# A nanobody on the helical face of a ribonuclease P protein

The surface covered by this nanobody was mostly one face of a helix near the C-terminus of the ribonuclease P protein component from Candidatus Kaiserbacteria. Small alanines lay among charged side chains there, with a loop from earlier in the chain alongside.

Target sequence: MTRDVRLKRADVAAFGRPSKRFHGALFSLSVAPLPPVRQWAYACIVSKRVAGKATHRNRIKRRCREAARRSLKEFPPQKPAALVFRAKEAAGEATFADIDADVRALVDKIARTGYNLSQ

Starting nanobody: QVQLQESGGGLVQAGGSLRLSCAVSGITFSRLALYWYRQAPGKQRELVAIIISLGSTNYADSAKGRFTISRDNTKNTVYLQMDNLKPEDTAVYYCNALSDSGSYWGQGTQVTVSS

In silico complex, binder last:
């Protein structure tokens, strides 16, 4: 049993060599190897370009984190992985259902492809 | 009461086409994210296609280039056009709707592709 772990913003900034990038309608997803202490860790990044008000950005982050938590439980990665979701401008107008759908599709793609994280 | 009713399944020869429909009632359709899933005997249910309320789509690798998800907000219906069907596409296909308040599933429609 593993618990999801949020990456801190400073750790995200040091996330310099992602193995793969994936694109949804509302988020891009960068994936990198994670030491096997935990099965996954994730972060959701929302810039001022997506939403000007901090309360709005925090709402999008919260919806993204909730979607990631649920999706990773349903589709856990086969190898330990760090996942960074970066909101695109379209996320600023998105419903929670759309955020959940986009994040879930990205997580499902990671789980199904068996991609090589070293690349 | 939210209801999802799939239709359009059946038996088709390899290389043929089917169009699945899922009619949704009891909830505001235009705000839904809509999914098609499928489950073959003895296998886990797998995601086939997604269309979000803003209209953007995403597909499983097995569906890309052959399947098209679309929605008609005036008819409260989501579609899956399936072309160039293969025997490995044989499965029960499920419609799934996600709203801000919950997730809803249809009962499924059988698709059988014969060689």
């Amino acid at each position: 049993m593993t618990r999801d772990v949020r990456l801190k913003r400073a750790d995200v900034a040091a996330f310099g060599r992602p193995s793969k990038r994936f694109h949804g309608a509302l988020f891009s997803l960068s994936v990198a190897p994670l030491p096997p202490v935990r099965q996954w860790a994730y972060a959701c990044i929302v810039s001022k370009r997506v939403a000007g008000k901090a309360t709005h950005r925090n709402r999008i982050k919260r919806r993204c984190r909730e979607a990631a938590r649920r999706s990773l439980k349903e589709f856990p990665p086969q190898k330990p992985a760090a996942l960074v979701f970066r909101a695109k401008e379209a996320a600023g107008e998105a419903t929670f259902a759309d955020i959940d759908a986009d994040v879930r599709a990205l997580v499902d793609k990671i789980a199904r492809t068996g991609y090589n994280l070293s690349q | 009461q939210v209801q999802l009713q799939e239709s359009g399944g059946g038996l088709v020869q390899a290389g043929g086409s089917l169009r699945l429909s899922c009619a949704v009632s009891g909830i505001t359709f235009s705000r839904l994210a809509l999914y098609w899933y499928r489950q073959a005997p003895g296998k886990q249910r797998e995601l086939v296609a997604i269309i979000i309320s803003l209209g953007s789509t995403n597909y499983a690798d097995s569906a890309k280039g052959r399947f098209t998800i679309s929605r008609d907000n005036t008819k409260n219906t989501v579609y899956l056009q399936m072309d160039n069907l293969k025997p490995e596409d044989t499965a029960v296909y499920y419609c799934n709707a996600l709203s801000d308040s919950g997730s809803y599933w249809g009962q499924g429609t059988q698709v059988t592709v014969s060689s």

Numbering is sequential along each chain and follows no antibody scheme. All structures and binding effects here came from computation, and none was measured.

At the start, the binder's Ala33, Tyr35 and Ile50 covered the target's Ala97, Ala101 and Ala105. Ser53 in the CDR2 loop hydrogen-bonded to target Asp98, and Asp100 in CDR3 to the backbone of target Phe96 and Ala97. From the framework, Tyr37 hydrogen-bonded to target Arg104, and Glu46 formed a salt bridge with target Arg112. Each design was made from the best one so far, called the parent.

## CDR2 and CDR3 against the helix

The first design changed isoleucine 52 to leucine, asparagine 58 to tyrosine and serine 99 to threonine, and predicted affinity was gained as a result. In CDR2, Leu52 kept the contacts with target Leu26 and Asp98. Where Asn58 had only grazed target Ala105, the tyrosine lay against Gly24 and Ala105 and hydrogen-bonded to Asp102 and the Ala25 backbone. Thr99 in CDR3 made no lasting contact.

Elsewhere, binder Lys64 no longer sat near the like charge of target Lys109, while CDR3 lost some contact with target Phe96 and Ala97. The tyrosine's reach seemed the likeliest benefit, though no edit was isolated. All three were carried forward.

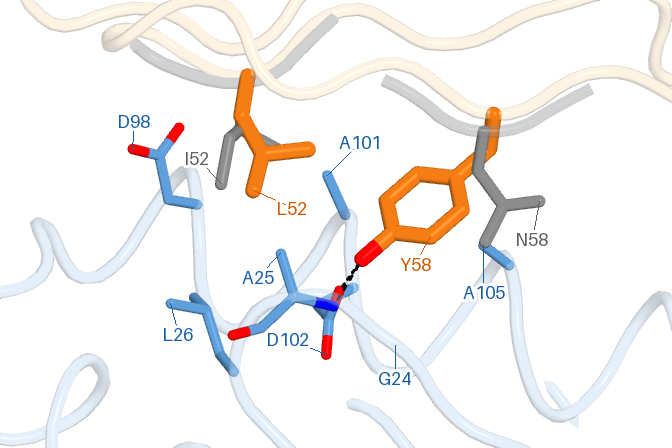
Isoleucine 52 to leucine and asparagine 58 to tyrosine, with old side chains in gray, new ones in orange and target residues, including Leu26, Asp102 and Ala105, in blue. These views use one predicted model apiece and draw its polar contacts as dashes; some don't hold up in repeat predictions, and the text doesn't count them.

Changing serine 53 to threonine, leucine 98 to glycine and serine 103 to alanine yielded a binder predicted to grip far less firmly than the parent. Ser53 had held target Asp98 through both backbone and side chain, binder Leu98 had rested on target Asp100, and Ser103 had had no steady partner. The new complex could not be modelled reliably, leaving the cause open.

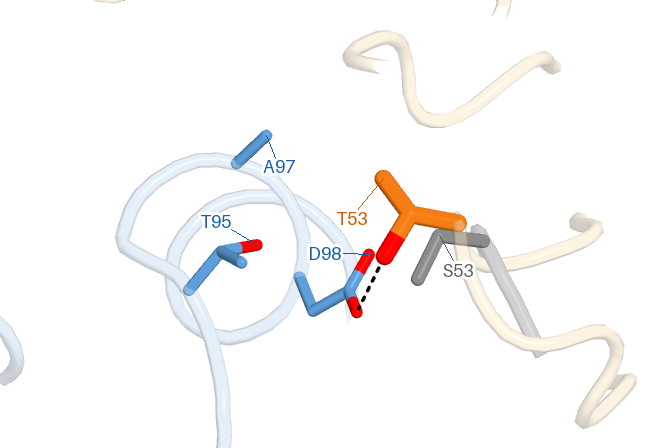
Serine 53 to threonine, beside target Thr95, Ala97 and Asp98.

Computationally, the binder carrying leucine 98 to glycine alone bound much more favorably than the parent. The CDR3 leucine had pressed a nonpolar side chain against the charged target Asp100. Glycine only brushed target Ala97, but the binder's own Asp100 regained hydrogen bonds to the backbone of target Phe96 and Ala97. Removing bulk probably let the loop settle at the start of the helix, where exposed backbone amides suit a carboxylate. This design became the parent.

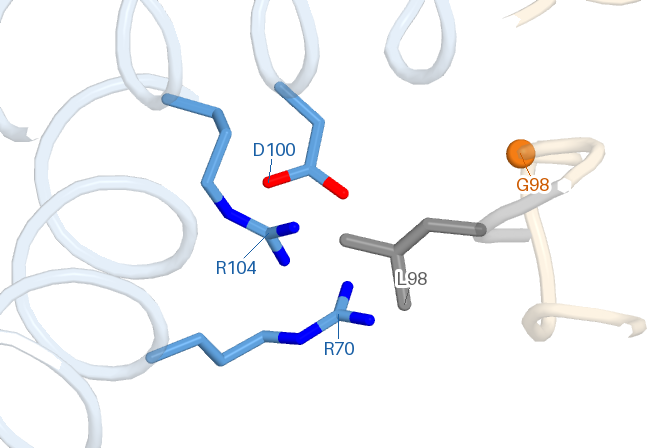
Leucine 98 to glycine, near target Arg70, Asp100 and Arg104.

## CDR2 and its surroundings

With isoleucine 50 changed to valine, serine 56 to aspartate and tyrosine 58 to arginine, a great deal of predicted affinity was lost. In this parent, Ile50 covered target Ala101 and Ala105, Ser56 skimmed target Ala25, and Tyr58 now lay against target Ala105 and Lys109. No dependable structure emerged, but thinner cover over the alanines and a positive charge near that lysine were plausible costs.

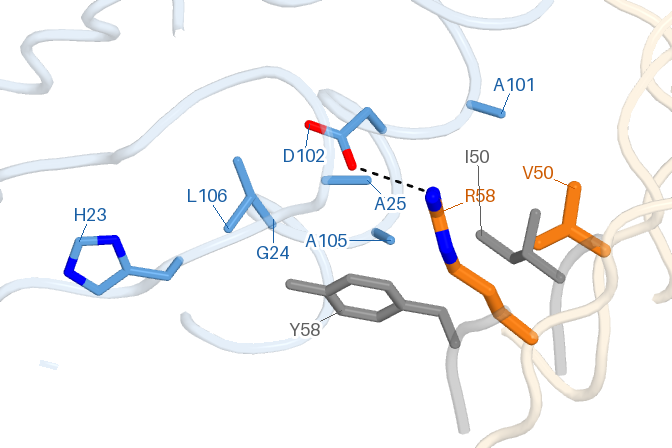
Tyrosine 58 to arginine and isoleucine 50 to valine, with target Ala101, Asp102 and Ala105.

Changing threonine 28 to isoleucine, serine 53 to threonine and leucine 54 to arginine gave a much weaker modelled grip than the parent's. Position 28 in CDR1 stayed off the target, Thr53 kept the hydrogen bonds to target Asp98, and Arg54, like the leucine, hardly met that aspartate. The binder as a whole shifted, however. It picked up contacts with target Arg70, Arg104 and Ala105, while its Leu52 left target Leu26 and its Asp100 let go of the helix backbone.

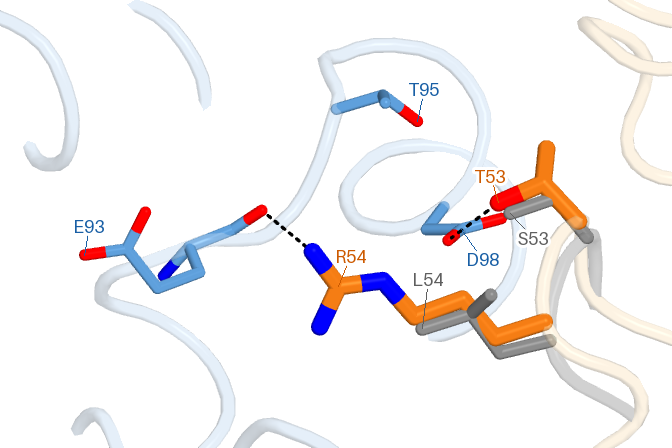
Serine 53 to threonine and leucine 54 to arginine, near target Glu93, Thr95 and Asp98.

A binder combining serine 53 to threonine, leucine 54 to arginine and serine 103 to alanine was computed to bind far less favorably than the parent. It could not be placed on the target with any certainty. Ser53 and Leu54 had both adjoined target Asp98, whereas Ser103 had made no lasting contact, so suspicion fell on the CDR2 pair.

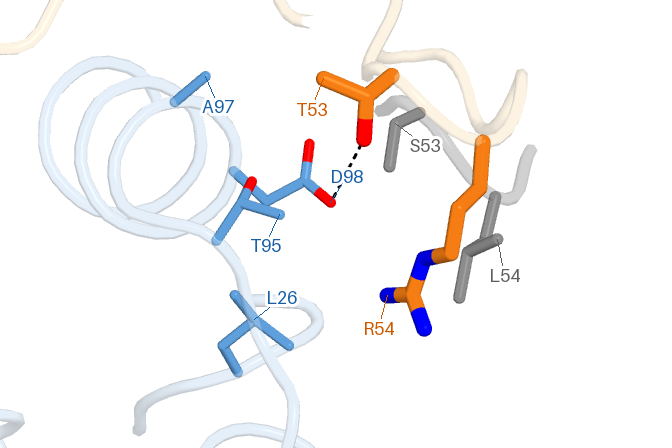
Serine 53 to threonine and leucine 54 to arginine, with target Leu26, Ala97 and Asp98.

After serine 56 was changed to leucine, tyrosine 58 to aspartate and threonine 99 to serine, predicted affinity fell sharply. Positions 56 and 99 touched the target only lightly before and after. Asp58 gave up the ring's contacts with target Ala105 and Lys109 for a glancing approach to the loop from His23 to Ala25, and framework Leu47 lost target Asp108. A short, acidic side chain was probably a poor substitute for the ring.

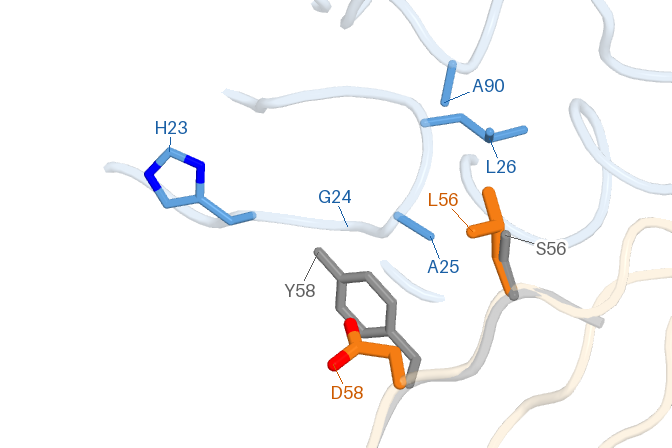
Tyrosine 58 to aspartate and serine 56 to leucine near target His23 to Leu26 and Ala90, with the old binder laid onto the new pose.

## The first turns of the helix

Changing leucine 52 to histidine produced a binder expected to hold far less firmly than the parent. The leucine had spanned target Leu26 and Asp98. Histidine lay against target Ala101 and Asp102 instead, and binder Asp100 lost its bonds to the helix backbone. Since both isoleucine and leucine had reached Leu26, this spot appeared to prefer an aliphatic side chain to a polar ring.

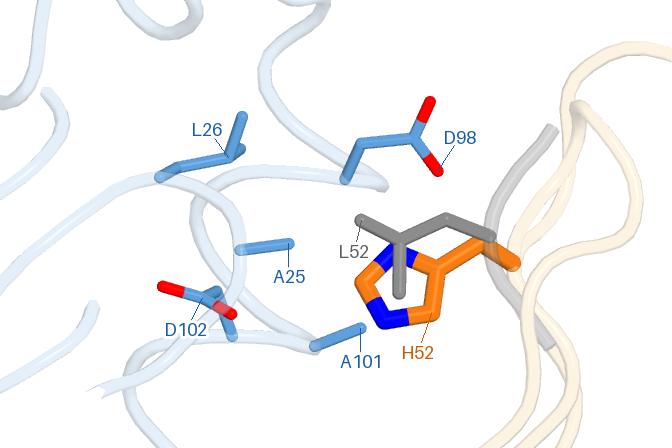
Leucine 52 to histidine, among target Leu26, Asp98, Ala101 and Asp102.

In the calculations, the binder with only serine 53 changed to threonine bound much less favorably than the parent. Serine had hydrogen-bonded to target Asp98, and the variant found no trustworthy placement. Threonine keeps the hydroxyl but adds a methyl group, which may have crowded the site. That would fit the earlier design in which Thr53 kept the bonds but the binder shifted.

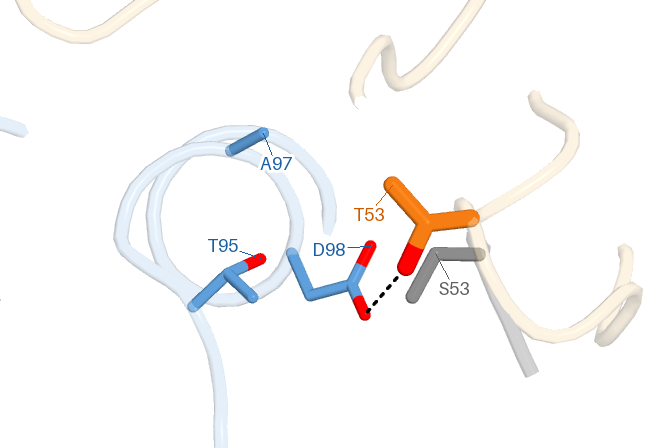
Serine 53 to threonine, facing target Thr95, Ala97 and Asp98.

As a result of changing arginine 31 to glutamine, serine 56 to arginine and aspartate 100 to arginine, much predicted affinity was lost. Arg31 in CDR1 and Ser56 had been marginal contacts, whereas binder Asp100 had bonded to the backbone of target Phe96 and Ala97. An arginine side chain cannot accept such hydrogen bonds, though with three edits and no reliable structure this explanation remained a guess.

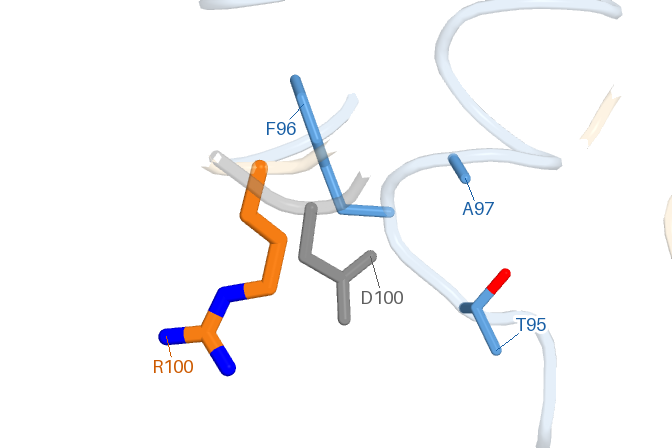
Aspartate 100 to arginine beside target Thr95, Phe96 and Ala97, with the variant laid onto the parent's pose.

## The middle of the helix and the rim

Changing leucine 54 to threonine, serine 56 to threonine and tyrosine 58 to valine yielded a far looser predicted grip than the parent's. Both threonines stayed peripheral, like the residues they replaced. Valine only skimmed target Ala25, Asp102 and Ala105 and no longer reached Lys109. Binder Leu47 gained target Ala105, but binder Asp100 lost its bond to target Phe96. Losing the ring may have been part of the cost.

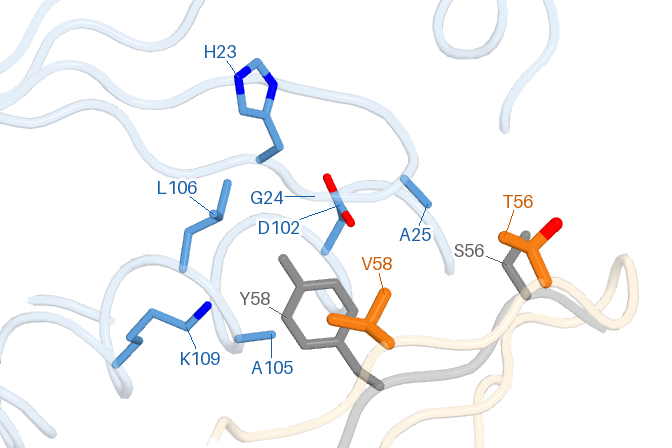
Tyrosine 58 to valine and serine 56 to threonine, with target Ala25, Asp102, Ala105 and Lys109.

Computationally, leucine 54 to arginine on its own made binding far less favorable than in the parent. The leucine had made slight contact with target Asp98, and the arginine found no steady partner despite the acidic residues nearby. The contacts did not explain so large a loss.

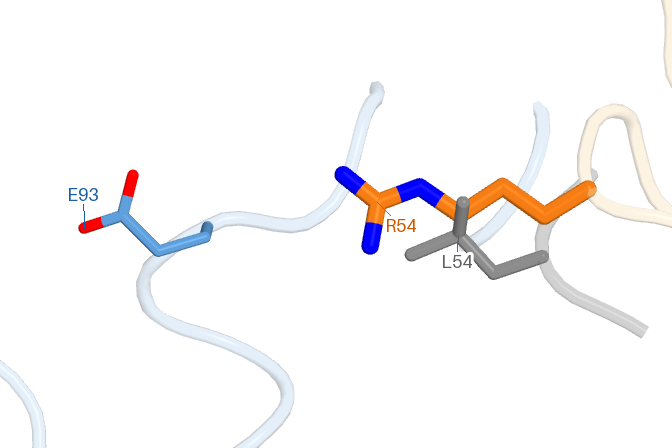
Leucine 54 to arginine, with target Glu93.

Predicted affinity dropped steeply when tyrosine 35 was changed to tryptophan, serine 53 to tyrosine and tyrosine 58 to threonine. Tyr35 in CDR1 had lain against target Ala101 and Arg104 and hydrogen-bonded to the Ala101 backbone. The edits removed that hydroxyl, put bulk beside target Asp98 and took the ring off target Ala105. The modelled complex was too uncertain to show which mattered most.

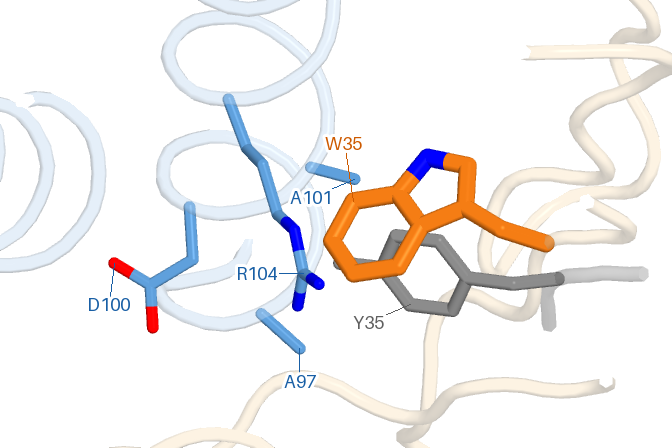
Tyrosine 35 to tryptophan, beside target Ala97, Asp100, Ala101 and Arg104.

Changing tyrosine 58 to phenylalanine gave a binder predicted to grip about as firmly as the parent. Phenylalanine lay against target Ala105 and Lys109 just as tyrosine had, suggesting that the hydroxyl was dispensable. The parent kept its tyrosine.

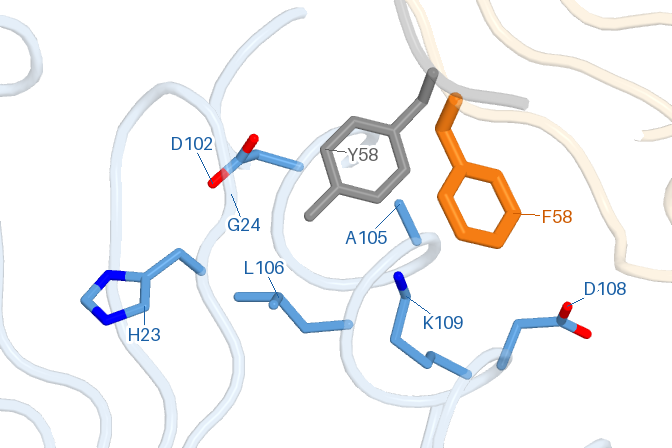
Tyrosine 58 to phenylalanine, near target Asp102, Ala105 and Lys109.

The binder carrying tyrosine 58 to isoleucine was computed to bind less favorably than the parent. Isoleucine met target Asp102 and Ala105 but missed Lys109, and binder Ile50 lost its contact with Ala105. Being nonpolar was apparently not enough, and a flat ring probably spanned the alanine and the lysine's hydrocarbon stem better.

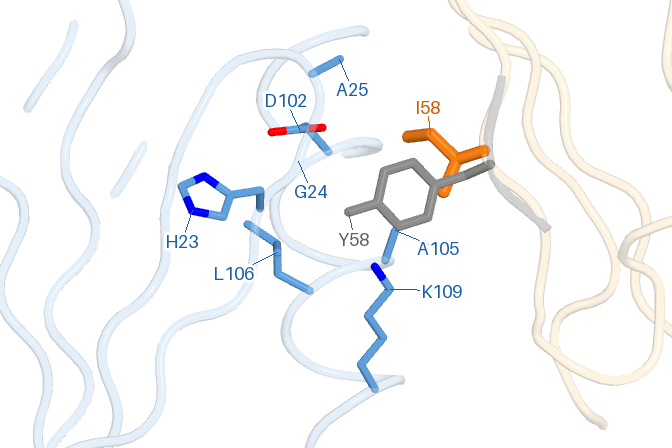
Tyrosine 58 to isoleucine, near target Asp102, Ala105 and Lys109.

With threonine 28 changed to isoleucine, predicted affinity was neither appreciably gained nor lost. Neither side chain made steady contact with the target from this CDR1 position, and the edit was not kept.

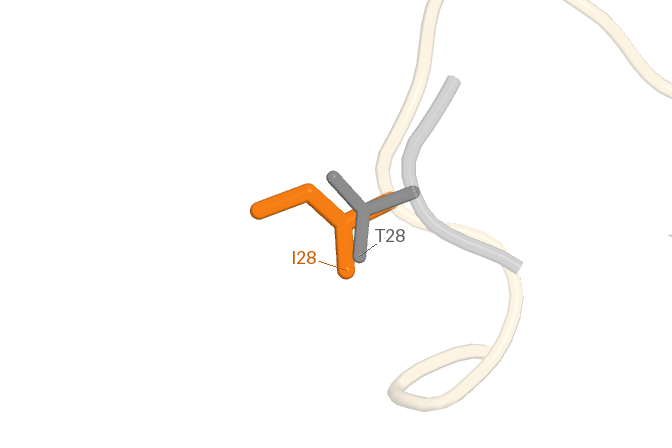
Threonine 28 to isoleucine, with no target residue close enough to be drawn.

## The interface as a whole

The best design was the third, which combined isoleucine 52 to leucine, asparagine 58 to tyrosine, leucine 98 to glycine and serine 99 to threonine. It was predicted to bind far better than the starting nanobody, and its interface was modelled with confidence.

Final nanobody: QVQLQESGGGLVQAGGSLRLSCAVSGITFSRLALYWYRQAPGKQRELVAIILSLGSTYYADSAKGRFTISRDNTKNTVYLQMDNLKPEDTAVYYCNAGTDSGSYWGQGTQVTVSS

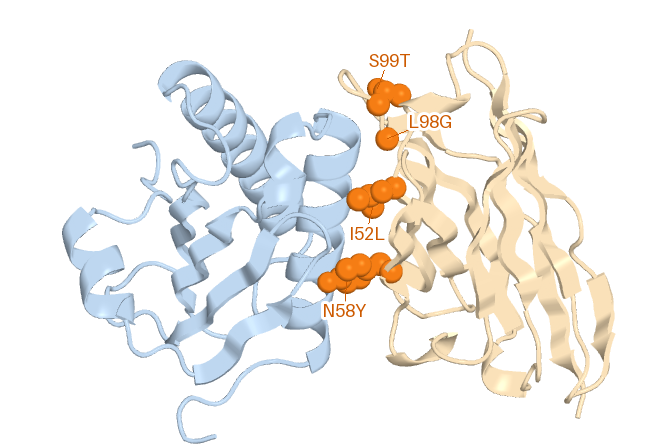
The final complex, with the target in pale blue, the binder in pale orange and side chains that differ from the start as orange spheres.

The predictions favored a binder that covered the helix's alanines with Ala33, Tyr35, Ile50 and an aromatic ring at position 58, either tyrosine or phenylalanine. They favored an aliphatic residue at 52 against target Leu26, serine at 53 against target Asp98, and glycine at binder position 98, which seemed to help the binder's Asp100 reach the start of the helix. Framework Tyr37, Glu46 and Leu47 met target Arg104, Arg112 and Asp108 respectively, though they, like Ala33, were never varied.

The clearest things to avoid in the binder, each predicted to weaken binding on its own, were histidine at 52, threonine at 53, arginine at 54, leucine at 98 and, less severely, isoleucine at 58.